Side-chain swaps in a nanobody against a putative DNA binding protein

Our target is a putative DNA binding protein from Enterobacterales: MNPERLKSARKTAKLSQEKLGVMAGIDEATARSRVSQYEKGFHTPSFELVKKFAMILNVPECYFYIVDDVFAAAVLQMYYTHQVPFLQHPDYEKLKQAEKLVDQLQKLIVELTNNSLR

Our starting binder is this nanobody, with both chains numbered sequentially as shown: QVQLQESGGGLVQAGGSLRLSCAASGSTDNIYLLGWYRQAPGKEREQVAGIILDEITWYADSVKGRFTISRDNDTVYLQMNSLKPEDTAVYYCAAVKAPGPGSPRLEMYWGQGTQVTVSS

Modelled complex:
Amino acid sequence: MNPERLKSARKTAKLSQEKLGVMAGIDEATARSRVSQYEKGFHTPSFELVKKFAMILNVPECYFYIVDDVFAAAVLQMYYTHQVPFLQHPDYEKLKQAEKLVDQLQKLIVELTNNSLR
Amino acid sequence: QVQLQESGGGLVQAGGSLRLSCAASGSTDNIYLLGWYRQAPGKEREQVAGIILDEITWYADSVKGRFTISRDNDTVYLQMNSLKPEDTAVYYCAAVKAPGPGSPRLEMYWGQGTQVTVSS
Repeated sequence: MNPERLKSARKTAKLSQEKLGVMAGIDEATARSRVSQYEKGFHTPSFELVKKFAMILNVPECYFYIVDDVFAAAVLQMYYTHQVPFLQHPDYEKLKQAEKLVDQLQKLIVELTNNSLR
Repeated sequence: QVQLQESGGGLVQAGGSLRLSCAASGSTDNIYLLGWYRQAPGKEREQVAGIILDEITWYADSVKGRFTISRDNDTVYLQMNSLKPEDTAVYYCAAVKAPGPGSPRLEMYWGQGTQVTVSS
């Protein structure tokens, strides 16, 4: 598990280490210290605890394990949009238009081919 | 609701520098992306740089090595060095808020824009 990704996701959610730990079911007396140790990389949380962190912090579990930042960013975008990466990217509308035009051209080619074989 | 306020735009000679700032206010929890777009006259708006989950920085190839994005809490900065006439555009701060309770859709917020003009 990447400790920096845990810390970054927690800060984005505006949660303290103590609050995150308590929400994940860690005893209040040790919640802050245990989450701090996970964020420093001194200890690795169990997969069951990682699942709770992911749910609370609104990230997919895999985010904590992806080494490549570009791939991690693409996964997050997919997770939040359930669509192609860069949904808000300026070229997305152009891509949709291009797909529609290809479909129209394919239909025309079929019509012309059928007419030629008659 | 998220409000974004840009500052720091202006006129600069080629090779010069500018630093843009953007302050986010309102409901700023769960802003997963905070960054900068730009739009030159007659061109489509393009991504310039962004910070994802307060960790992952991304840069367009055209600005890589010249621009540096940074974040301090809910304020994002764009340090623009070695400016070129091609960098002339309106620069927009953007925030993307992840879906959550009471907000089932991804929400995108824009600032008013700040003009950057680079003269040769």

Everything said here about structure and binding comes from computational prediction rather than measurement.

We begin with Y32W/I52S/D54T. The binder's Tyr32, in CDR1, rests against target Tyr80. In CDR2, Ile52 grazes target Ala73 and Leu76, and Asp54 forms a salt bridge with target Lys11. If we apply these swaps, binding is predicted to go down. No reliable pose emerges, and we cannot separate the effects of a larger ring, a lost hydrophobic side chain and a lost charge. The starting design remains our reference, the best design so far.

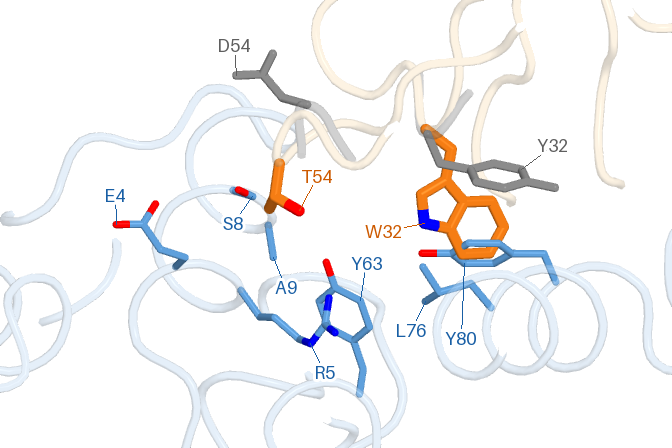
Y32W and D54T laid onto the earlier pose, with old side chains gray, new ones orange, and target residues including Arg5, Ser8, Tyr63 and Tyr80 blue. These views use one predicted model apiece and draw its polar contacts as dashes; a bond that most other predictions lack is treated as absent in the text.

Next comes D29Y/P99V/M108N. The binder's Asp29 lies against target Lys14. In CDR3, Pro99 touches target Tyr80 and hydrogen-bonds through its backbone to target Asn58, while Met108 has no consistent partner. What happens to predicted binding is that it stays about where it was. The pose moves, Tyr29 still meets Lys14, Val99 only brushes Asn58, and Asn108 finds no steady partner either. We keep the reference.

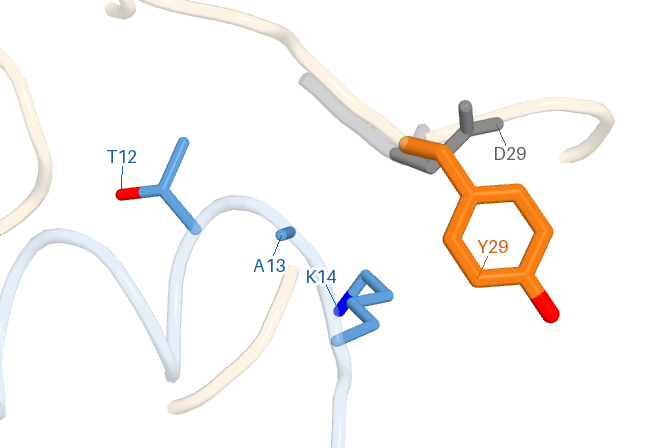
D29Y beside target Thr12, Ala13 and Lys14.

Now take Y32H alone, replacing the binder ring that leans on target Tyr80. Following this swap, predicted binding is enhanced. His32 keeps that contact, adds a hydrogen bond to Tyr80, and reaches target Thr12 and Asn58. The binder resettles, with Asn30 against target Ala13, Ile52 against Leu76 and Leu53 against Val59, although its Ala98 and Pro99 leave Tyr80. A smaller, polar ring may let these loops sit closer. This variant becomes the reference.

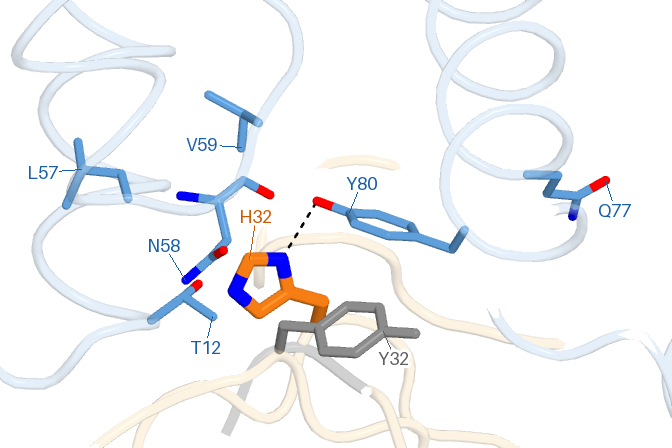
Y32H among target Thr12, Asn58 and Tyr80.

In T28D/H32V/P99N, we change that same histidine, along with the binder's Thr28, which hydrogen-bonds to target Lys14, and Pro99, whose backbone bonds to target Asn58. Basically, the combination pushes predicted binding far downward, leaving no dependable pose. Valine cannot supply the histidine's hydrogen bond, and losing proline may loosen CDR3, but any of the swaps could be responsible.

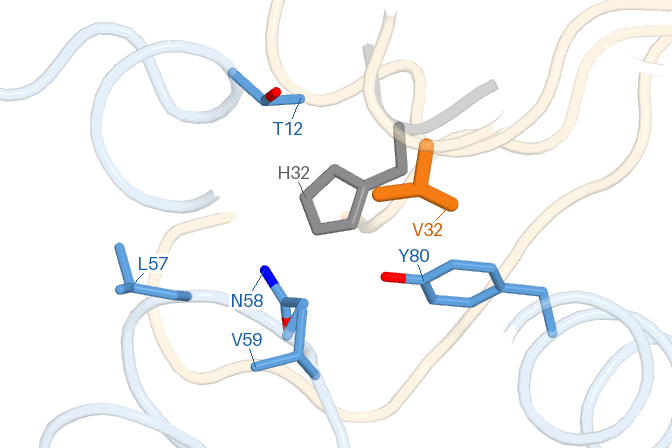
H32V with target Thr12, Asn58 and Tyr80.

I52V trims one carbon from the binder side chain that sits on target Ala73 and Leu76. For this variant, the prediction is that binding deteriorates. Val52 keeps both partners, and binder Leu33 even picks up target Gln77, so the contacts alone do not explain the loss. Perhaps valine fills this hydrophobic spot less completely.

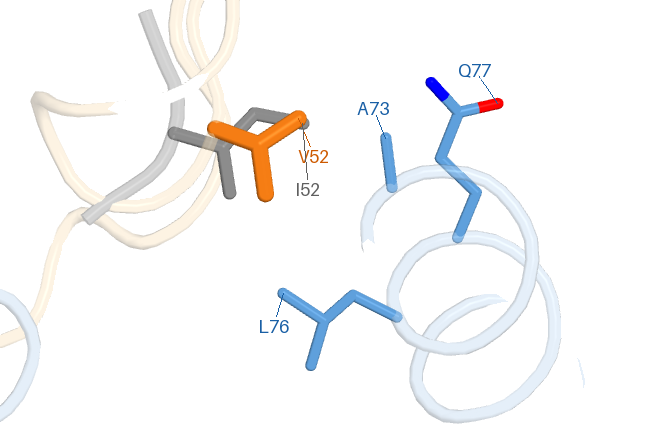
I52V next to target Ala73, Leu76 and Gln77.

One position along is L53I. The binder's Leu53 nestles among target Thr12, Val59, Tyr63 and Leu76. The swap appears detrimental to binding in the model. Ile53 retains Tyr63 and Leu76 but trades Thr12 and Val59 for Ala9. The pose shifts, and binder Glu55 loses both its contact with target Ser8 and its hydrogen bond to Tyr63. Isoleucine is the same size as leucine but branches closer to the backbone, which probably suits this pocket less well.

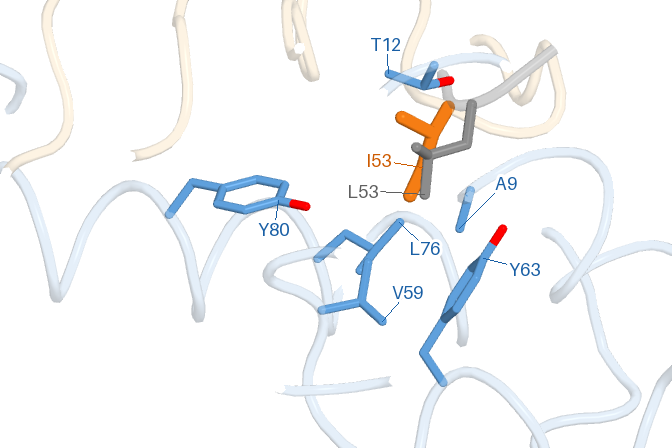
L53I surrounded by target Ala9, Thr12, Val59, Tyr63 and Leu76.

Then we have D54M, at a binder aspartate that, in the current reference, only skims target Thr12. If we put methionine here, binding is expected to stay roughly flat. Met54 lies along target Lys11, suggesting an edge position that can do without its charge. The reference is unchanged.

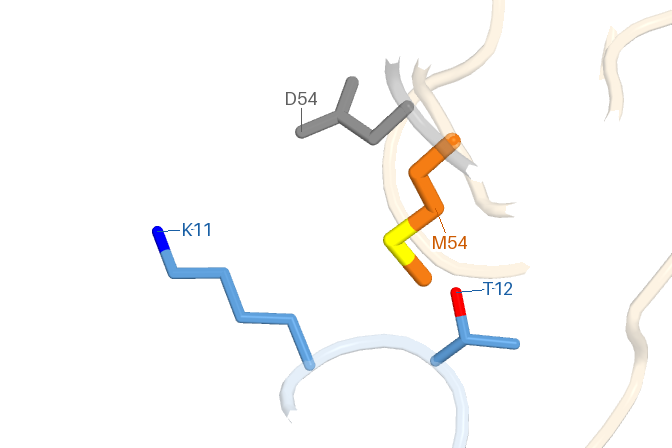
D54M near target Lys11 and Thr12.

L53G removes the binder side chain held between target Thr12, Val59, Tyr63 and Leu76. What happens to modelled binding is that it drops steeply, and the binder has no credible placement. Glycine would leave the pocket empty and make the loop more flexible, so the leucine looks like an anchor.

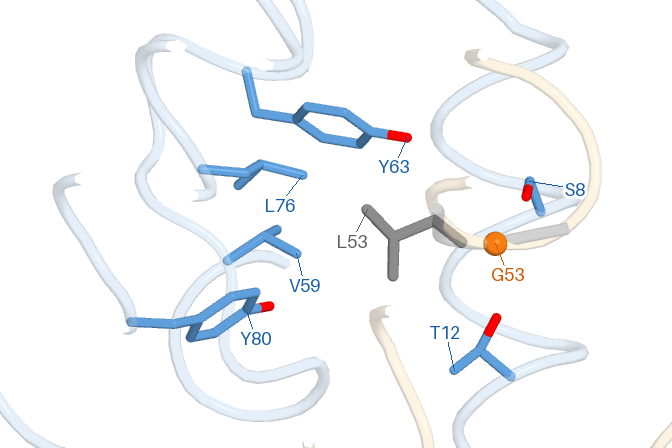
L53G with target Thr12, Val59, Tyr63 and Leu76.

Back in CDR1, consider N30I. The binder's Asn30 touches target Ala13 and makes a backbone-to-backbone hydrogen bond with target Thr12. Following the swap, predicted binding is greatly reduced, with no trustworthy pose to inspect. Isoleucine could in principle make the same backbone bond, so the cause may lie in how a nonpolar replacement affects the loop.

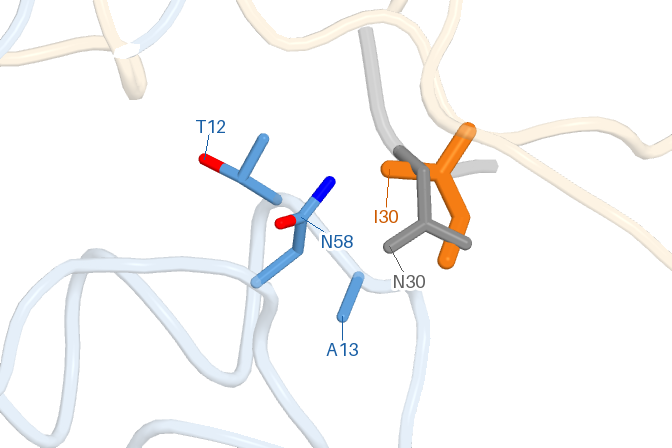
N30I beside target Thr12, Ala13 and Asn58.

I31L/L53P/E55R spans two binder loops. Ile31 just brushes target Thr12, and Leu53 occupies its pocket. Glu55 forms a salt bridge with target Arg5, touches Ser8 and hydrogen-bonds to Tyr63, though it also sits near the like-charged Asp69. Basically, these swaps push computed binding sharply downward, and no convincing pose remains. Arginine facing Arg5 could be repulsive, and proline could underfill the pocket, but we cannot apportion the blame.

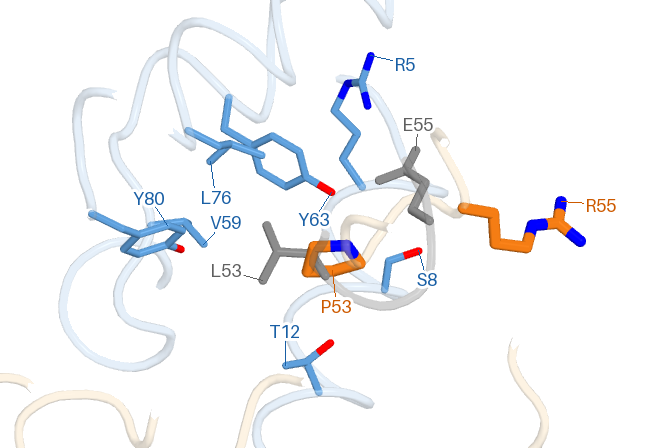
L53P and E55R laid onto the earlier pose, with target Arg5, Ser8, Thr12, Tyr63 and Leu76.

With I56E, we turn to the binder isoleucine lying on target Asp69, Ala72 and Ala73. For this variant, predicted binding deteriorates severely, and the model finds no secure pose. A carboxylate is probably unwelcome against two alanines and beside another negative charge.

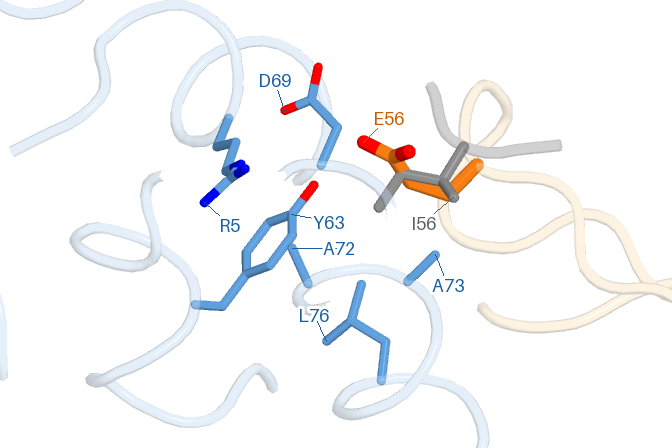
I56E facing target Asp69, Ala72 and Ala73.

I56L places leucine against the same target patch of Asp69, Ala72 and Ala73. In the prediction, this appears strongly beneficial to binding. Leu56 has the same partners, but the binder repositions: its Gln47 hydrogen-bonds to target Gln77, its Trp58 leans on that glutamine, and Ile52 reaches target Tyr80. Meanwhile, binder Asp74 loses a salt bridge to target Lys14, and Ala98 and Pro99 let go of target Asn58. The different branching probably allows a better overall seating while keeping the patch nonpolar. We carry I56L forward alongside Y32H.

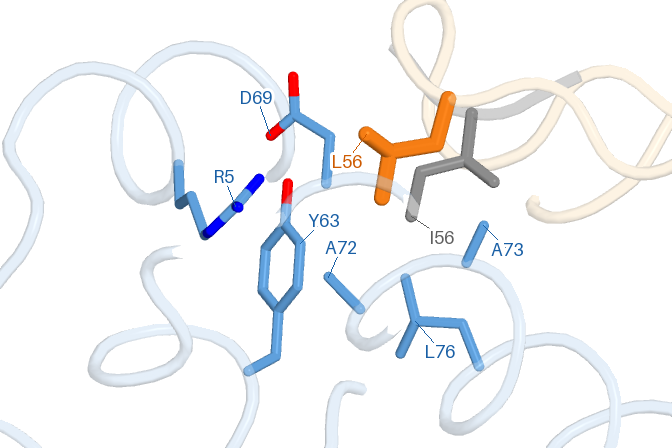
I56L facing target Asp69, Ala72 and Ala73.

On this new reference we try N30L, again replacing the binder asparagine that touches target Ala13 and bonds to the Thr12 backbone. If leucine goes here, binding is predicted to go down a long way. Both local contacts survive. Binder Asp74 regains target Lys14 and Ala98 regains Asn58, but Ile52 loses target Tyr80, and Pro101 comes off target Leu15 and Met23. The cost may therefore be paid in the other loops.

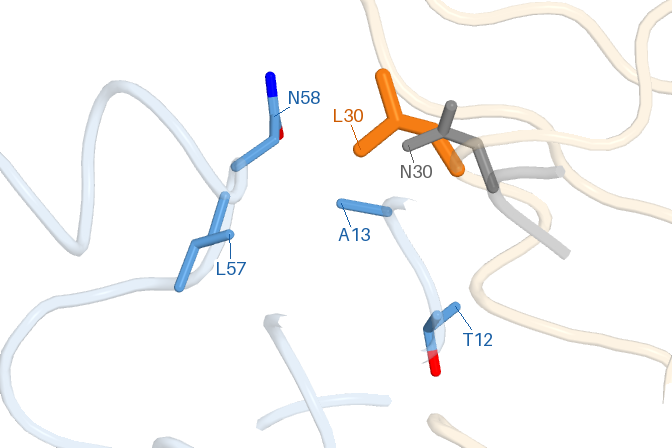
N30L near target Thr12, Ala13 and Asn58.

N30L/A98S/M108L combines that swap with two in CDR3, where the binder's Ala98 now hardly reaches target Asn58 and Met108 rests on target Val84. What happens to predicted binding is that it goes up. Leu30 keeps the asparagine's contacts, Ser98 hydrogen-bonds to Asn58, and Leu108 spreads across target Val84, Phe86 and Leu87. Binder Tyr37 also meets Leu87, Asp74 pairs with Lys14, and the Ser103 backbone bonds to Asn58, while His32 loses Asn58 and its bond to the target Leu57 backbone.

Since N30L alone is predicted to hurt, one or both CDR3 swaps presumably compensate, through the added hydrogen bonding or the broader hydrophobic contact. All three swaps enter the reference.

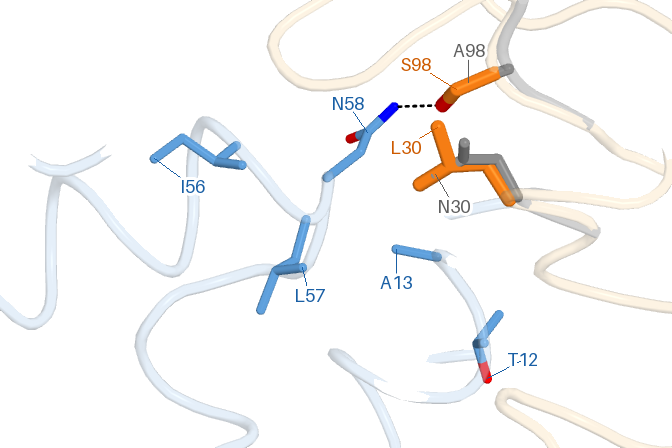
N30L and A98S with target Thr12, Ala13 and Asn58.

Now we look at I31L by itself, at a binder residue in only glancing contact with target Thr12. Following this swap, modelled binding is reduced. Leu31 touches Thr12 just as lightly, yet binder Leu106 loses target Val84 and Leu108 loses Phe86. The effect seems indirect, perhaps through the way residue 31 supports the binder's loops.

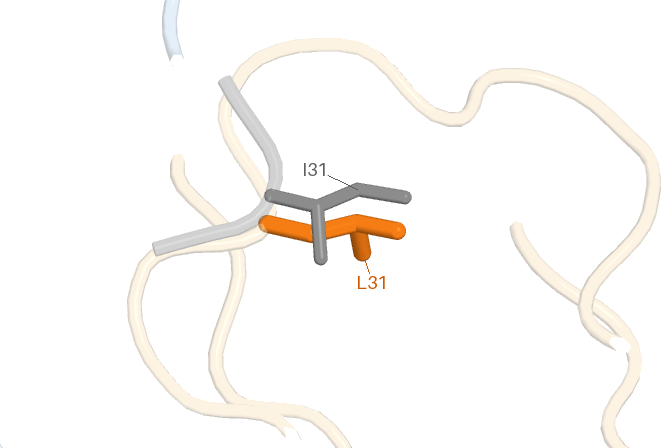
I31L, with no target residue close enough to be drawn.

D29Y/L56V/S98Y alters all three binder loops: Asp29 on target Lys14, Leu56 on Asp69, Ala72 and Ala73, and Ser98 with its hydrogen bond to Asn58. Basically, this pushes predicted binding well down, by a large margin, and leaves no reliable pose. Tyr29 appeared earlier in a neutral combination, so the shorter valine and the bulky Tyr98 are more natural suspects, though neither is tested alone.

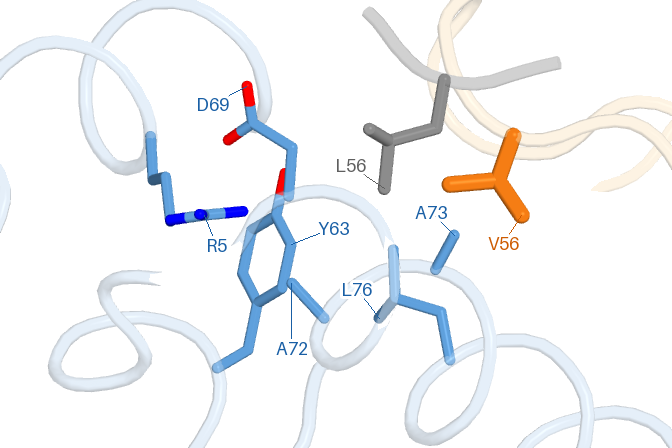
L56V with target Asp69, Ala72 and Ala73.

Next is L53I/E55D/L108S. Besides filling its pocket, the binder's Leu53 now touches target Tyr80 and makes a backbone hydrogen bond to Thr12. Glu55 engages target Arg5, Ser8 and Tyr63, and Leu108 covers Val84, Phe86 and Leu87. For this variant, the model suggests that binding deteriorates. Ile53 picks up Ser8 and Ala9 but loses Val59 and the backbone bond. Asp55, probably too short, holds nothing steadily, and Ser108 retains only Val84. Added contacts from binder His32 to target Asn58 and Tyr80, and from Ser98 to Asn58, apparently cannot make up the difference.

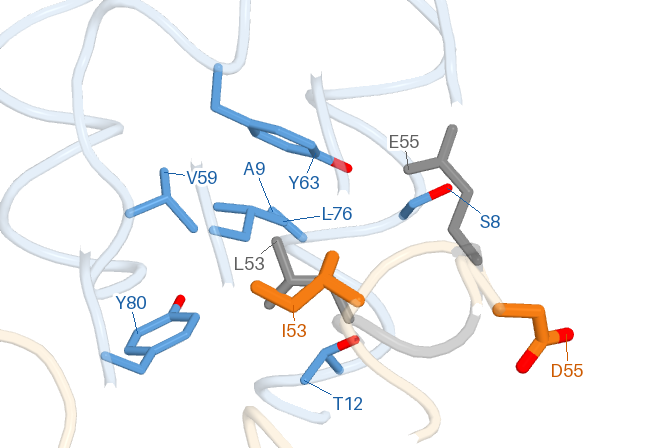
L53I and E55D with target Ser8, Ala9, Thr12, Val59 and Tyr63.

In L53P/V96I/P104R, the binder's pocket leucine changes along with two lightly engaged CDR3 residues: Val96, near target Tyr80, Val84 and Leu87, and Pro104, near target Asn58 and Gln83. The combination appears detrimental to predicted binding. Ile96 settles against target Tyr80 and Thr81, Arg104 only skims the surface, and Pro53 keeps just Thr12 and Leu76. Binder His32 gains a bond to Tyr80 and Asp54 meets Ser8, but Ile52 leaves Tyr80 and Glu55 loses Arg5 and Ser8. A disturbed CDR2 is a plausible cause, although proline is not isolated here.

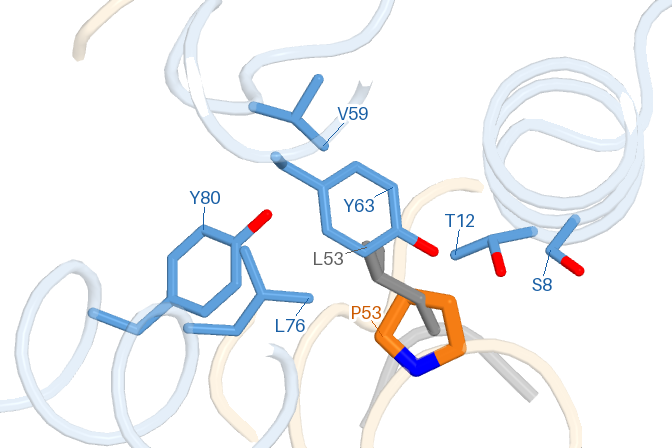
L53P among target Thr12, Val59, Tyr63, Leu76 and Tyr80.

The best design overall carries N30L/Y32H/I56L/A98S/M108L. It has a confidently modelled interface and is predicted to bind far better than the start: QVQLQESGGGLVQAGGSLRLSCAASGSTDLIHLLGWYRQAPGKEREQVAGIILDELTWYADSVKGRFTISRDNDTVYLQMNSLKPEDTAVYYCAAVKSPGPGSPRLELYWGQGTQVTVSS

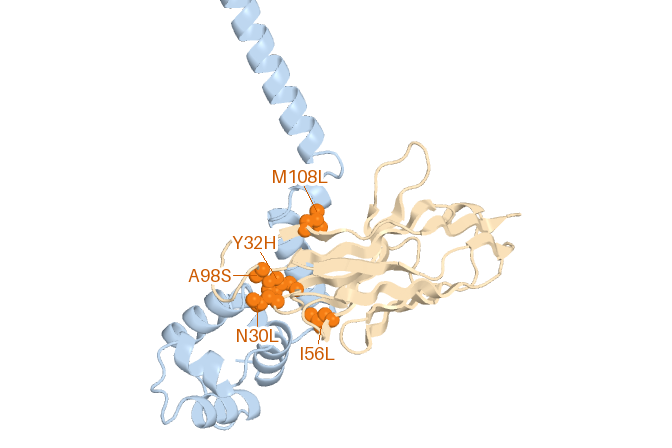
The whole final complex, with the target pale blue, the binder pale orange, and side chains that differ from the start as orange spheres.

So what does this target want? The predictions favor a CDR2 with precisely shaped hydrophobic side chains: Ile52 on target Ala73, Leu76, Gln77 and Tyr80, Leu53 in the pocket formed by Thr12, Val59, Tyr63 and Leu76, and Leu56 over Ala72 and Ala73. Between them, binder Glu55 has the length and charge to reach target Arg5 and Tyr63, while position 54 seems more forgiving.

In CDR1, they favor histidine over tyrosine at binder position 32 beside target Tyr80, isoleucine at 31, and a backbone at 30 that meets target Thr12. In CDR3, they favor a pairing of small, polar Ser98 at target Asn58 with Leu108 on the hydrophobic patch of Val84, Phe86 and Leu87.

They argue against shrinking binder positions 52 or 53, moving the branch point at 53, putting an acid at 56 next to target Asp69, and placing isoleucine or leucine at 30 as a lone swap. Against this surface, even an exchange between leucine and isoleucine can change predicted binding in either direction.